# Mutating a nanobody against a PVC group glycosyl hydrolase

The target is a glycosyl hydrolase from the PVC group of bacteria, possibly a single domain of it. Every structure and outcome here is computed, not measured.

Target sequence: MSFDVAAYIWPSYHYEPRTEHFWPEGDGEWYTVRRAKPRFAGHDMPRIPLLGEQDEANPAVMREHVELAMAHGVNVFIVDWYWYENAPCFERQLNEGLIPALAGTGCEFYLMWADKAIKSWERHEELFGTYYPQVSVGWDNTHRNPSAGVEQVVQNATPDAFEACLWRARRWLEARPQQRPLVTINSWNEWTEGSYLLPDMRWGYGYLQAVRNVFGK

Starting nanobody, numbered sequentially along its chain: QVQLVESGGGLVQAGGSLRLSCAASGSNFIIFSMGWYRQAPGKQRELVAVIDMFGRTTYADSVEGRSTISSDNAKNTVYLQLSSLKPEDTAVYYCNAIVLILGIRLRVEDYWGQGTQVTVSS

Folding the sequences together gives this model.
Amino acid sequence: MSFDVAAYIWPSYHYEPRTEHFWPEGDGEWYTVRRAKPRFAGHDMPRIPLLGEQDEANPAVMREHVELAMAHGVNVFIVDWYWYENAPCFERQLNEGLIPALAGTGCEFYLMWADKAIKSWERHEELFGTYYPQVSVGWDNTHRNPSAGVEQVVQNATPDAFEACLWRARRWLEARPQQRPLVTINSWNEWTEGSYLLPDMRWGYGYLQAVRNVFGK
Amino acid sequence: QVQLVESGGGLVQAGGSLRLSCAASGSNFIIFSMGWYRQAPGKQRELVAVIDMFGRTTYADSVEGRSTISSDNAKNTVYLQLSSLKPEDTAVYYCNAIVLILGIRLRVEDYWGQGTQVTVSS
């Protein structure tokens, strides 16, 4: 059985003039990532990208990301972007980075027009038509909520735990051959929610290897 | 599939002008960007000019100020006007298009023309 593995991609890891007042150091949401501090004993913060704080509006960077995704079995990106103050926001990642980087690779994408609440099941059904598994890498709300502690962080978010969830999703689909063989992953690069497949200093390529172990050819 | 057909090359005197055209044909596609690259004998292919679907343009330093790229979106055609031609502009000029193939999921492909020779005599 051949599977589609689609990862959400967050469009804020680049300089964008309209968001400069949110992230003033000229590299978008990387500002928030590097300011993270541990909030409780054992809290793994800041999350450190193994490949650096890459500019996702750069097509060479995004070509590396596309090739990395395809090498590990991620063959679709679900692109979230926003309409804000009567214009598209975060469009540079898509238009300057990702579209040129996808050319000729066989990796495909969807567009989602996004409000802040776009990750609901109702939105997924509207785009994909039927229920399908979604697997999350982890979740950590402490970047966005200064009062958040351990209660707003998924514990034991490890590559091994993620791989087990991927196997459950695959087995669920294999039992239902009438369903589209589609799994979605939250997410490729949502560093400020702790939900990323990109390599970090703690786990290296562990999350991507989990995808490859379950869905790799 | 999408095919690109270039025209407008040929022999031109130094100081002269030329206009290259490239037309895309096919079904179920949108042009994301189109542009021109060139390759002189013994050299690597280099960008000349690109225009995207939003009208934004990029020019190589070597042609900035003496070139204009434009598009006719109704005909899926791009034009490159070069003026003040120099012998260094002698090359095969290739049309390139980055294309969105329409479907439930969007696929991105790039297409190249066969190339058109431009020769600038001194």

The starting design binds mostly through CDR3 in the model. Its Leu106 forms a backbone hydrogen bond with Phe109 on a target strand, and its Val108 forms another with target Gly104. Nearby, binder Arg105 makes salt bridges with target Asp4 and Glu108. Phe32 in CDR1 and Phe54 in CDR2 rest against a target helix at Asn95, while CDR2's Arg56 pairs with target Glu96.

Each trial mutates the baseline, the best design so far.

## Trial 1: Ile104Phe and Leu106Tyr

The Ile104Phe, Leu106Tyr variant is predicted to bind less well than the baseline. Binder Ile104 normally lies against target Tyr110, and Leu106 against target Phe109. With two aromatic rings in their place, the model finds no reliable binding position. Crowding along the strand is possible, but neither mutation can be singled out.

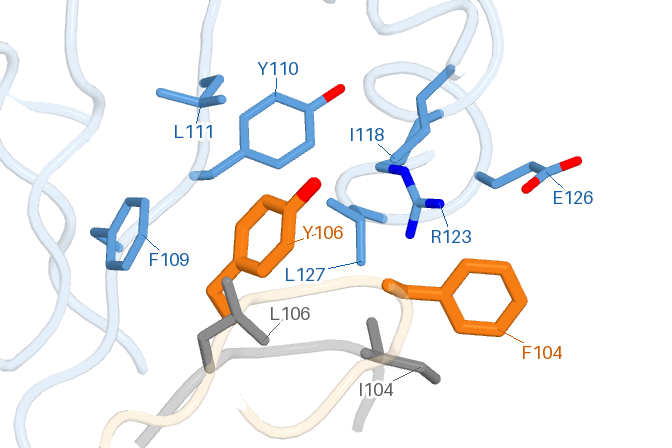
Ile104Phe and Leu106Tyr with target Phe109, Tyr110 and Leu111, showing old side chains in gray, new ones in orange and target residues in blue. Throughout, dashed lines are the polar contacts of just the one model drawn; the text counts only contacts that most of the models share.

## Trial 2: Phe32Ile and Arg56Asn

The model suggests that Phe32Ile with Arg56Asn lowers affinity. The binder gives up a ring that covers target Asn95 and Ile99, along with the charge that pairs with target Glu96. Either loss could matter, and the variant's placement is too uncertain to tell. The starting design stays as the baseline.

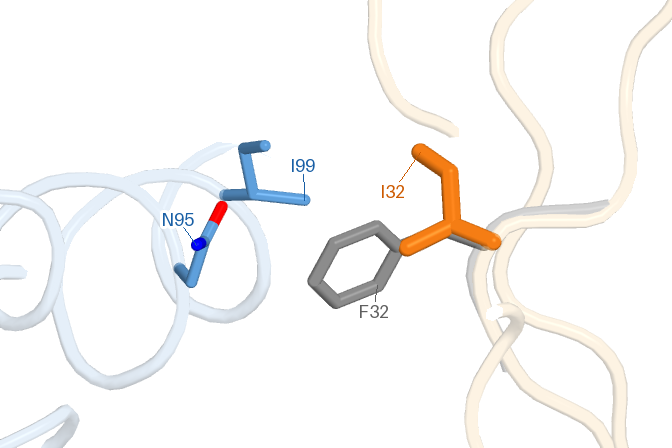
Phe32Ile with target Asn95 and Ile99, the variant laid onto the earlier design's pose.

## Trial 3: Ile104Phe

With Ile104Phe alone, predicted binding falls. No dependable pose shows what becomes of the contact with target Tyr110. This mutation is enough to hurt the starting design, so trial 1 says little about Leu106Tyr.

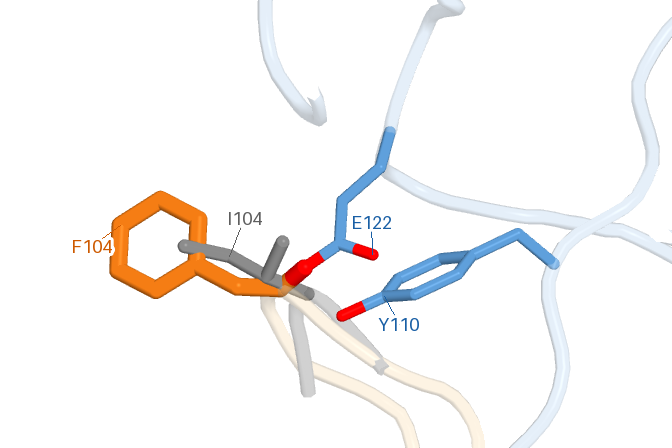
Ile104Phe with target Tyr110 and Glu122.

## Trial 4: Arg107Asn and Asp110Thr

After Arg107Asn and Asp110Thr, predicted affinity is lower. In the baseline, binder Arg107 lies against target Glu108, while binder Asp110 only grazes target Ala103 and Gly104. Shortening and neutralizing a side chain beside a glutamate may be the cost, but the variant cannot be placed well enough to check.

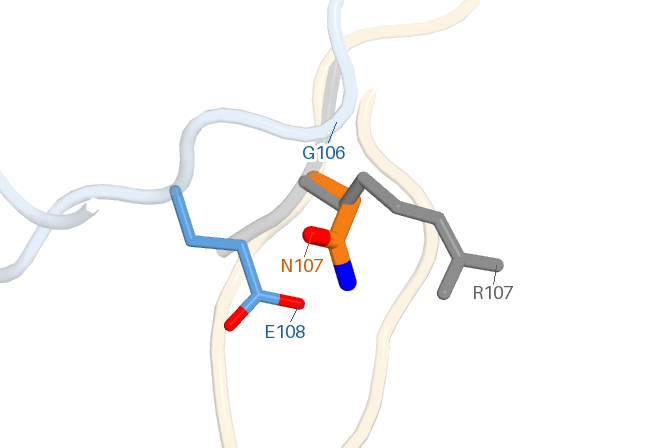
Arg107Asn with target Gly106 and Glu108, the variant laid onto the earlier design's pose.

## Trial 5: Phe32Tyr and Arg105Ile

For Phe32Tyr with Arg105Ile, the computed result is a loss against the baseline. Tyrosine adds a hydroxyl to the ring facing the target helix. Isoleucine cannot form the arginine's salt bridges with target Asp4 and Glu108, and has less reach toward target Val76 and Tyr110. The pose is unresolved, leaving the cause open.

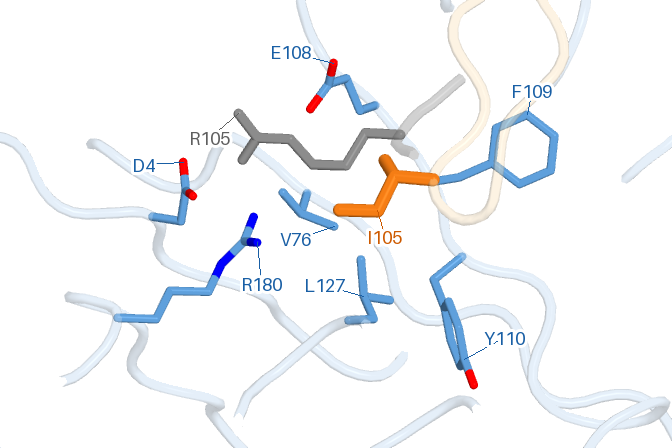
Arg105Ile with target Asp4, Val76, Glu108 and Tyr110.

## Trial 6: Ile104Phe and Arg107Asn

The model suggests that Ile104Phe with Arg107Asn weakens binding. The original residues touch target Tyr110 and Glu108 respectively, and the variant has no convincing pose. Since Ile104Phe already costs this baseline on its own, the effect of the asparagine remains unknown.

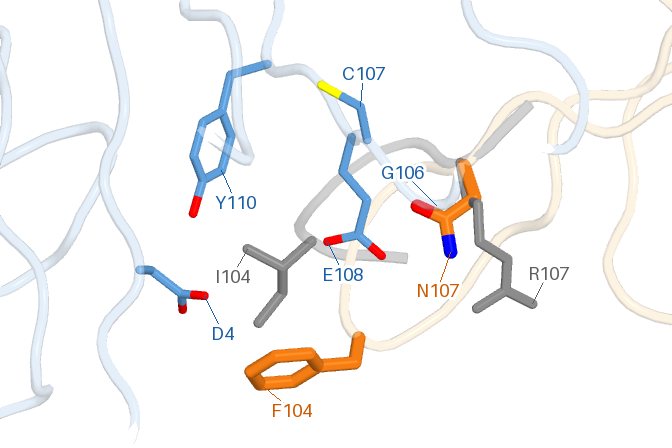
Ile104Phe and Arg107Asn with target Glu108 and Tyr110, the variant laid onto the earlier design's pose.

## Trial 7: Ile104Leu and Arg105Gln

With Ile104Leu and Arg105Gln, predicted binding holds roughly level. Binder residue 104 shifts from target Tyr110 to Arg180. Gln105 still touches target Glu108 and Tyr110, but loses both salt bridges and the contact with Val76. It also removes a positive charge from beside target Arg180, which may offset those losses. The baseline is unchanged.

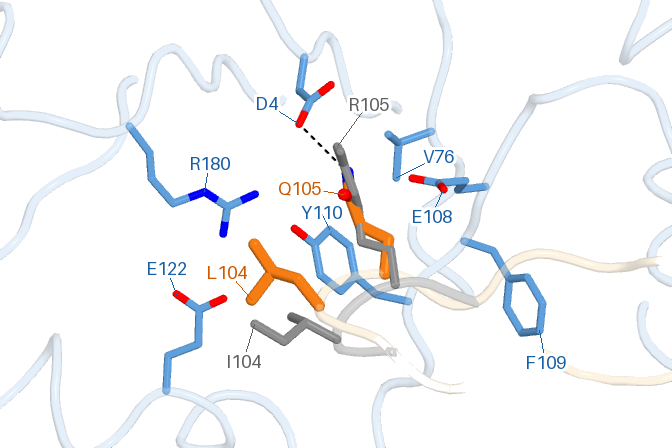
Ile104Leu and Arg105Gln with target Asp4, Glu108, Tyr110 and Arg180.

## Trial 8: Phe32Pro

After Phe32Pro, expected affinity is lower, and the binder has no well-defined position. Proline offers little surface to replace the ring against target Asn95 and Ile99. It also restricts the backbone, which could reshape CDR1.

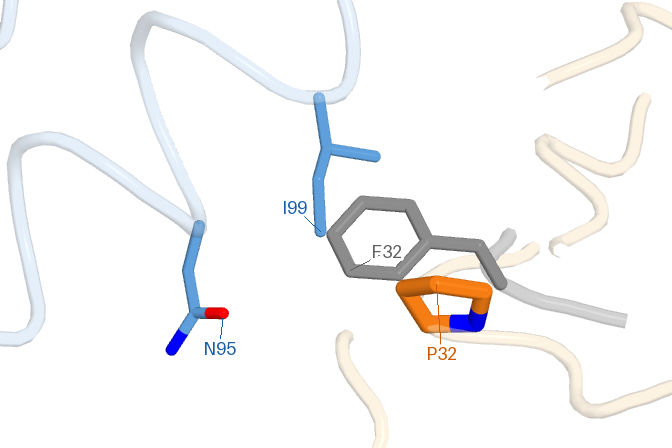
Phe32Pro with target Asn95 and Ile99.

## Trial 9: Phe32Met

The Phe32Met variant shows a predicted loss relative to the baseline. Methionine is hydrophobic and fairly large, but it is flexible and has no flat face. This suggests that hydrophobicity alone is not enough against target Asn95 and Ile99, although there is no trustworthy pose to confirm it.

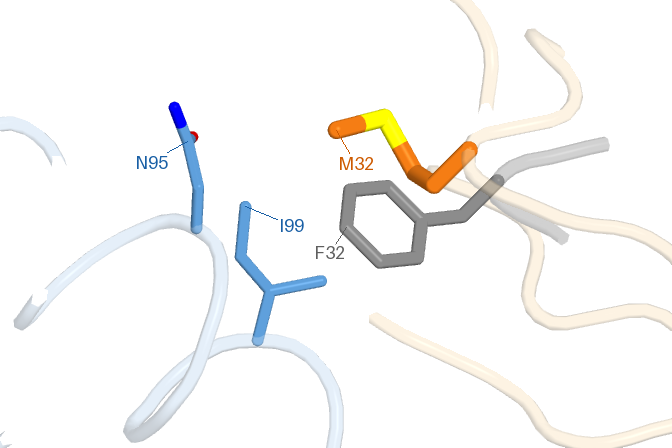
Phe32Met with target Asn95 and Ile99.

## Trial 10: Arg105His

The model suggests that Arg105His leaves affinity lower than before, with the binder's position uncertain. Histidine is shorter and mostly neutral, so it is unlikely to bridge target Asp4 and Glu108. Yet glutamine gives up the same charge in trial 7 without a net loss, so charge alone is a poor explanation.

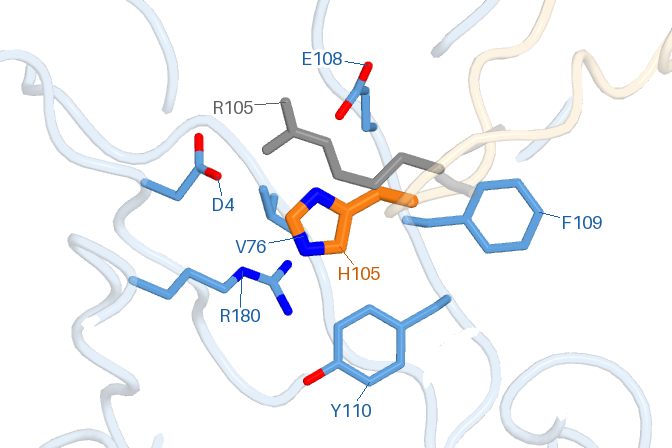
Arg105His with target Asp4, Val76, Glu108 and Tyr110.

## Trial 11: Ile98Leu

With Ile98Leu, predicted binding rises. Ile98, in the binder's CDR3, only brushes target Ile99, whereas leucine settles against target Pro100 on the same helix. Branching one carbon farther from the backbone probably brings its methyl groups within reach of that nonpolar surface. This variant becomes the baseline.

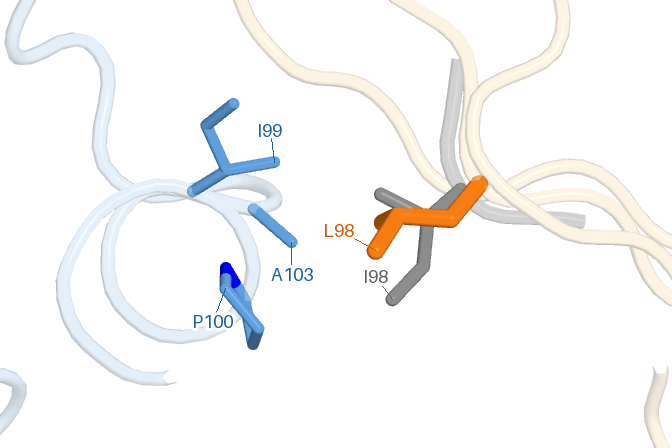
Ile98Leu with target Ile99, Pro100 and Ala103.

## Trial 12: Phe54Met and Arg105Ser

After Phe54Met and Arg105Ser, predicted affinity is about the same. Binder residue 54 leaves target Asn95 and makes only glancing contact with Pro88. Ser105 trades the arginine's salt bridges and packing for a hydrogen bond to target Glu108, while binder Ile104 picks up target Leu127. Again the salt bridges appear replaceable. The Ile98Leu design remains the baseline.

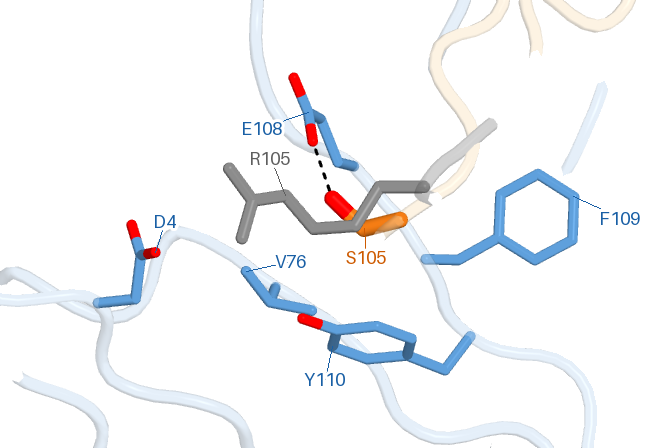
Arg105Ser with target Asp4, Val76, Glu108 and Tyr110.

## Trial 13: Arg105Phe and Leu106Tyr

For Arg105Phe with Leu106Tyr, the computed result is a gain over the baseline. Binder Phe105 still touches target Asp4, Val76, Glu108 and Tyr110, without salt bridges, and now reaches Phe128 and Leu182. Tyr106 keeps the backbone hydrogen bond and packing with target Phe109, exchanging a contact with Leu111 for Tyr110. Binder Leu98 also meets target Ile99.

The site around binder residue 105 looks like a hydrophobic pocket with an acidic rim, which would suit a large nonpolar ring. The two mutations are not separated, however, and both carry forward.

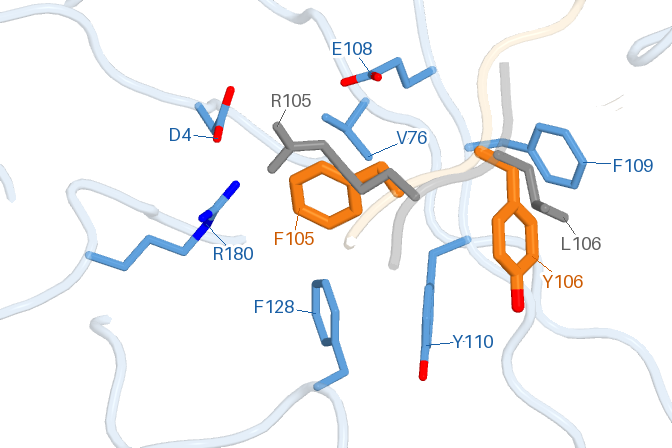
Arg105Phe and Leu106Tyr with target Val76, Glu108, Phe109, Tyr110 and Phe128.

## Trial 14: Val108Leu

The model suggests that Val108Leu leaves affinity far lower than before. Binder Val108 nestles among target Ile99, Leu102, Ala103 and Phe109 while its backbone bonds to Gly104. With leucine, no credible pose emerges. The space probably cannot take a longer side chain, and lifting the backbone could also break that hydrogen bond. Valine stays.

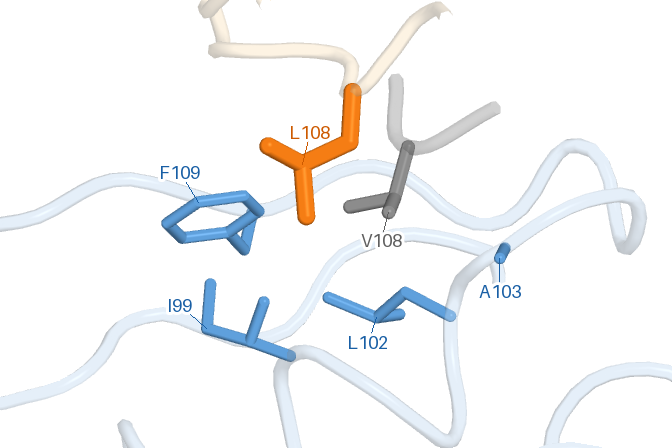
Val108Leu with target Ile99, Leu102, Ala103 and Phe109.

## Trial 15: Leu100Tyr

With Leu100Tyr, predicted binding moves downward. The binder's tyrosine touches target Ile99 and Phe109 just as leucine does, but contacts shift elsewhere. Binder Arg56 loses its salt bridge, which in this baseline is with target Glu91, and Leu98 loses target Ile99, although Phe54 gains target Asn95. The larger ring may nudge the binder out of position. Leucine is retained.

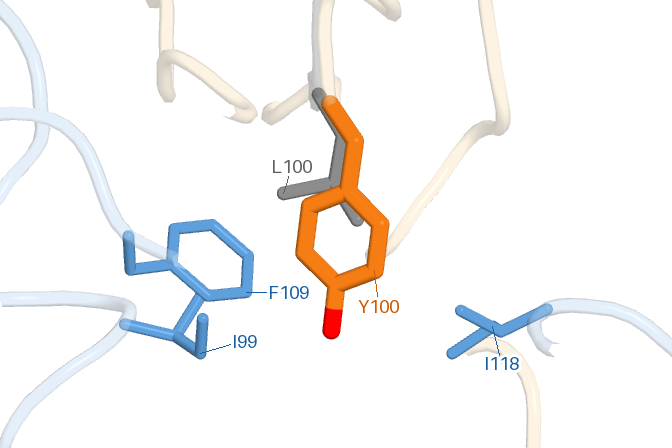
Leu100Tyr with target Ile99, Phe109 and Ile118.

## Trial 16: Phe32His and Ile104Phe

After Phe32His and Ile104Phe, predicted affinity is higher. Binder His32 keeps a flat ring against target Asn95 and Ile99 and adds a hydrogen bond to Asn95. Binder residue 104, which in this baseline touches only target Arg180, extends to Phe128 and Leu182. Leu98 also regains target Pro100.

Ile104Phe hurts the starting design in trial 3. Here it borders the same hydrophobic residues as binder Phe105, so the altered loop may accommodate it better. Alternatively, the histidine may supply the gain. Both mutations enter the baseline.

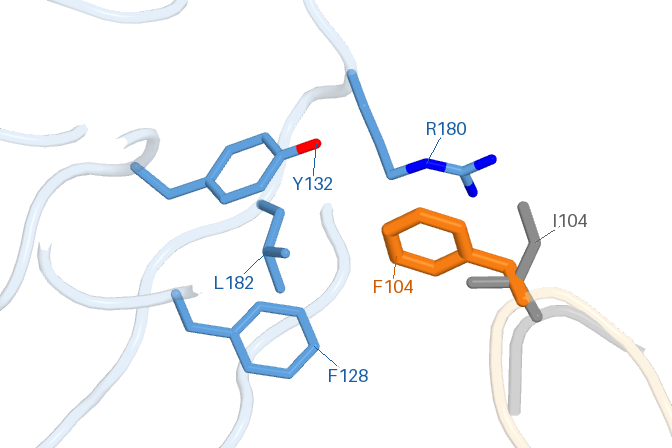
Ile104Phe with target Phe128, Tyr132, Arg180 and Leu182.

## Trial 17: Phe105Asn and Tyr106Phe

The Phe105Asn, Tyr106Phe variant shows a predicted loss against the baseline. Binder Asn105 hydrogen bonds to target Glu108 but gives up Asp4, Val76, Tyr110, Phe128 and Leu182. Phe106 preserves the backbone bond and packing with target Phe109 and adds Leu111, while binder Phe104 gains target Leu127. The emptied pocket is the likelier cause, though it is not tested alone. Neither mutation is kept.

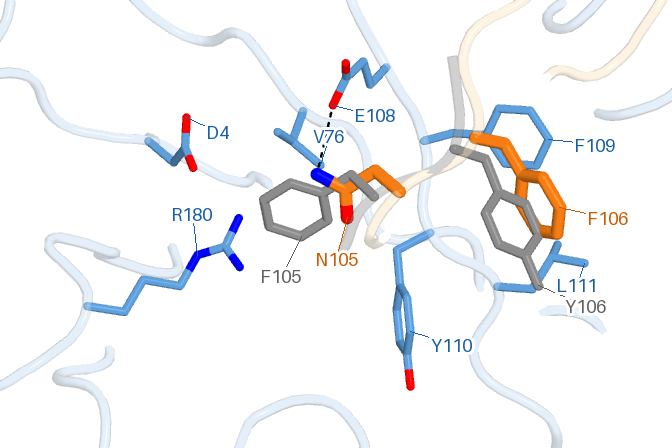
Phe105Asn and Tyr106Phe with target Val76, Glu108, Phe109, Tyr110 and Leu111.

## The final design

The best design comes from trial 16 and carries Phe32His, Ile98Leu, Ile104Phe, Arg105Phe and Leu106Tyr. It is predicted to bind far better than the starting design, with moderate confidence in the modelled interface.

Final sequence: QVQLVESGGGLVQAGGSLRLSCAASGSNFIIHSMGWYRQAPGKQRELVAVIDMFGRTTYADSVEGRSTISSDNAKNTVYLQLSSLKPEDTAVYYCNALVLILGFFYRVEDYWGQGTQVTVSS

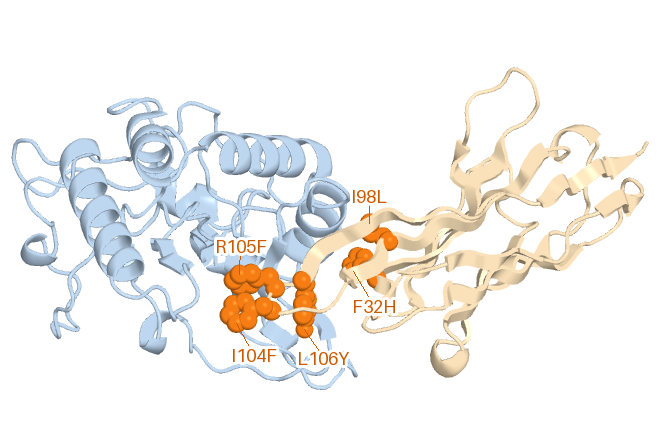
The final complex, with the target in pale blue, the binder in pale orange and side chains that differ from the start as orange spheres.

## What this target wants from a binder

The predictions favor a largely hydrophobic CDR3 held by backbone hydrogen bonds from binder residues 106 and 108 to target Phe109 and Gly104. Position 108 favors compact valine, and position 100 prefers leucine to tyrosine against target Ile99 and Phe109. Leucine at 98 reaches the helix at target Pro100. Leucine, tyrosine and phenylalanine at 106 all preserve the backbone pairing.

The best designs put phenylalanine at binder position 105, against target Val76, Tyr110, Phe128 and Leu182, despite the acids nearby. A second phenylalanine at 104 fits in the final context, but is unfavorable in the starting loop.

Outside CDR3, the predictions favor phenylalanine or histidine at binder position 32, facing target Asn95 and Ile99. Binder Phe54 ends against target Trp83 and Arg56 pairs with target Glu91, though neither is tested alone.

The changes to avoid, by these predictions, are leucine at binder position 108 above all, tyrosine at 100, proline or methionine at 32, histidine at 105 and, probably, trading Phe105 for a small polar residue.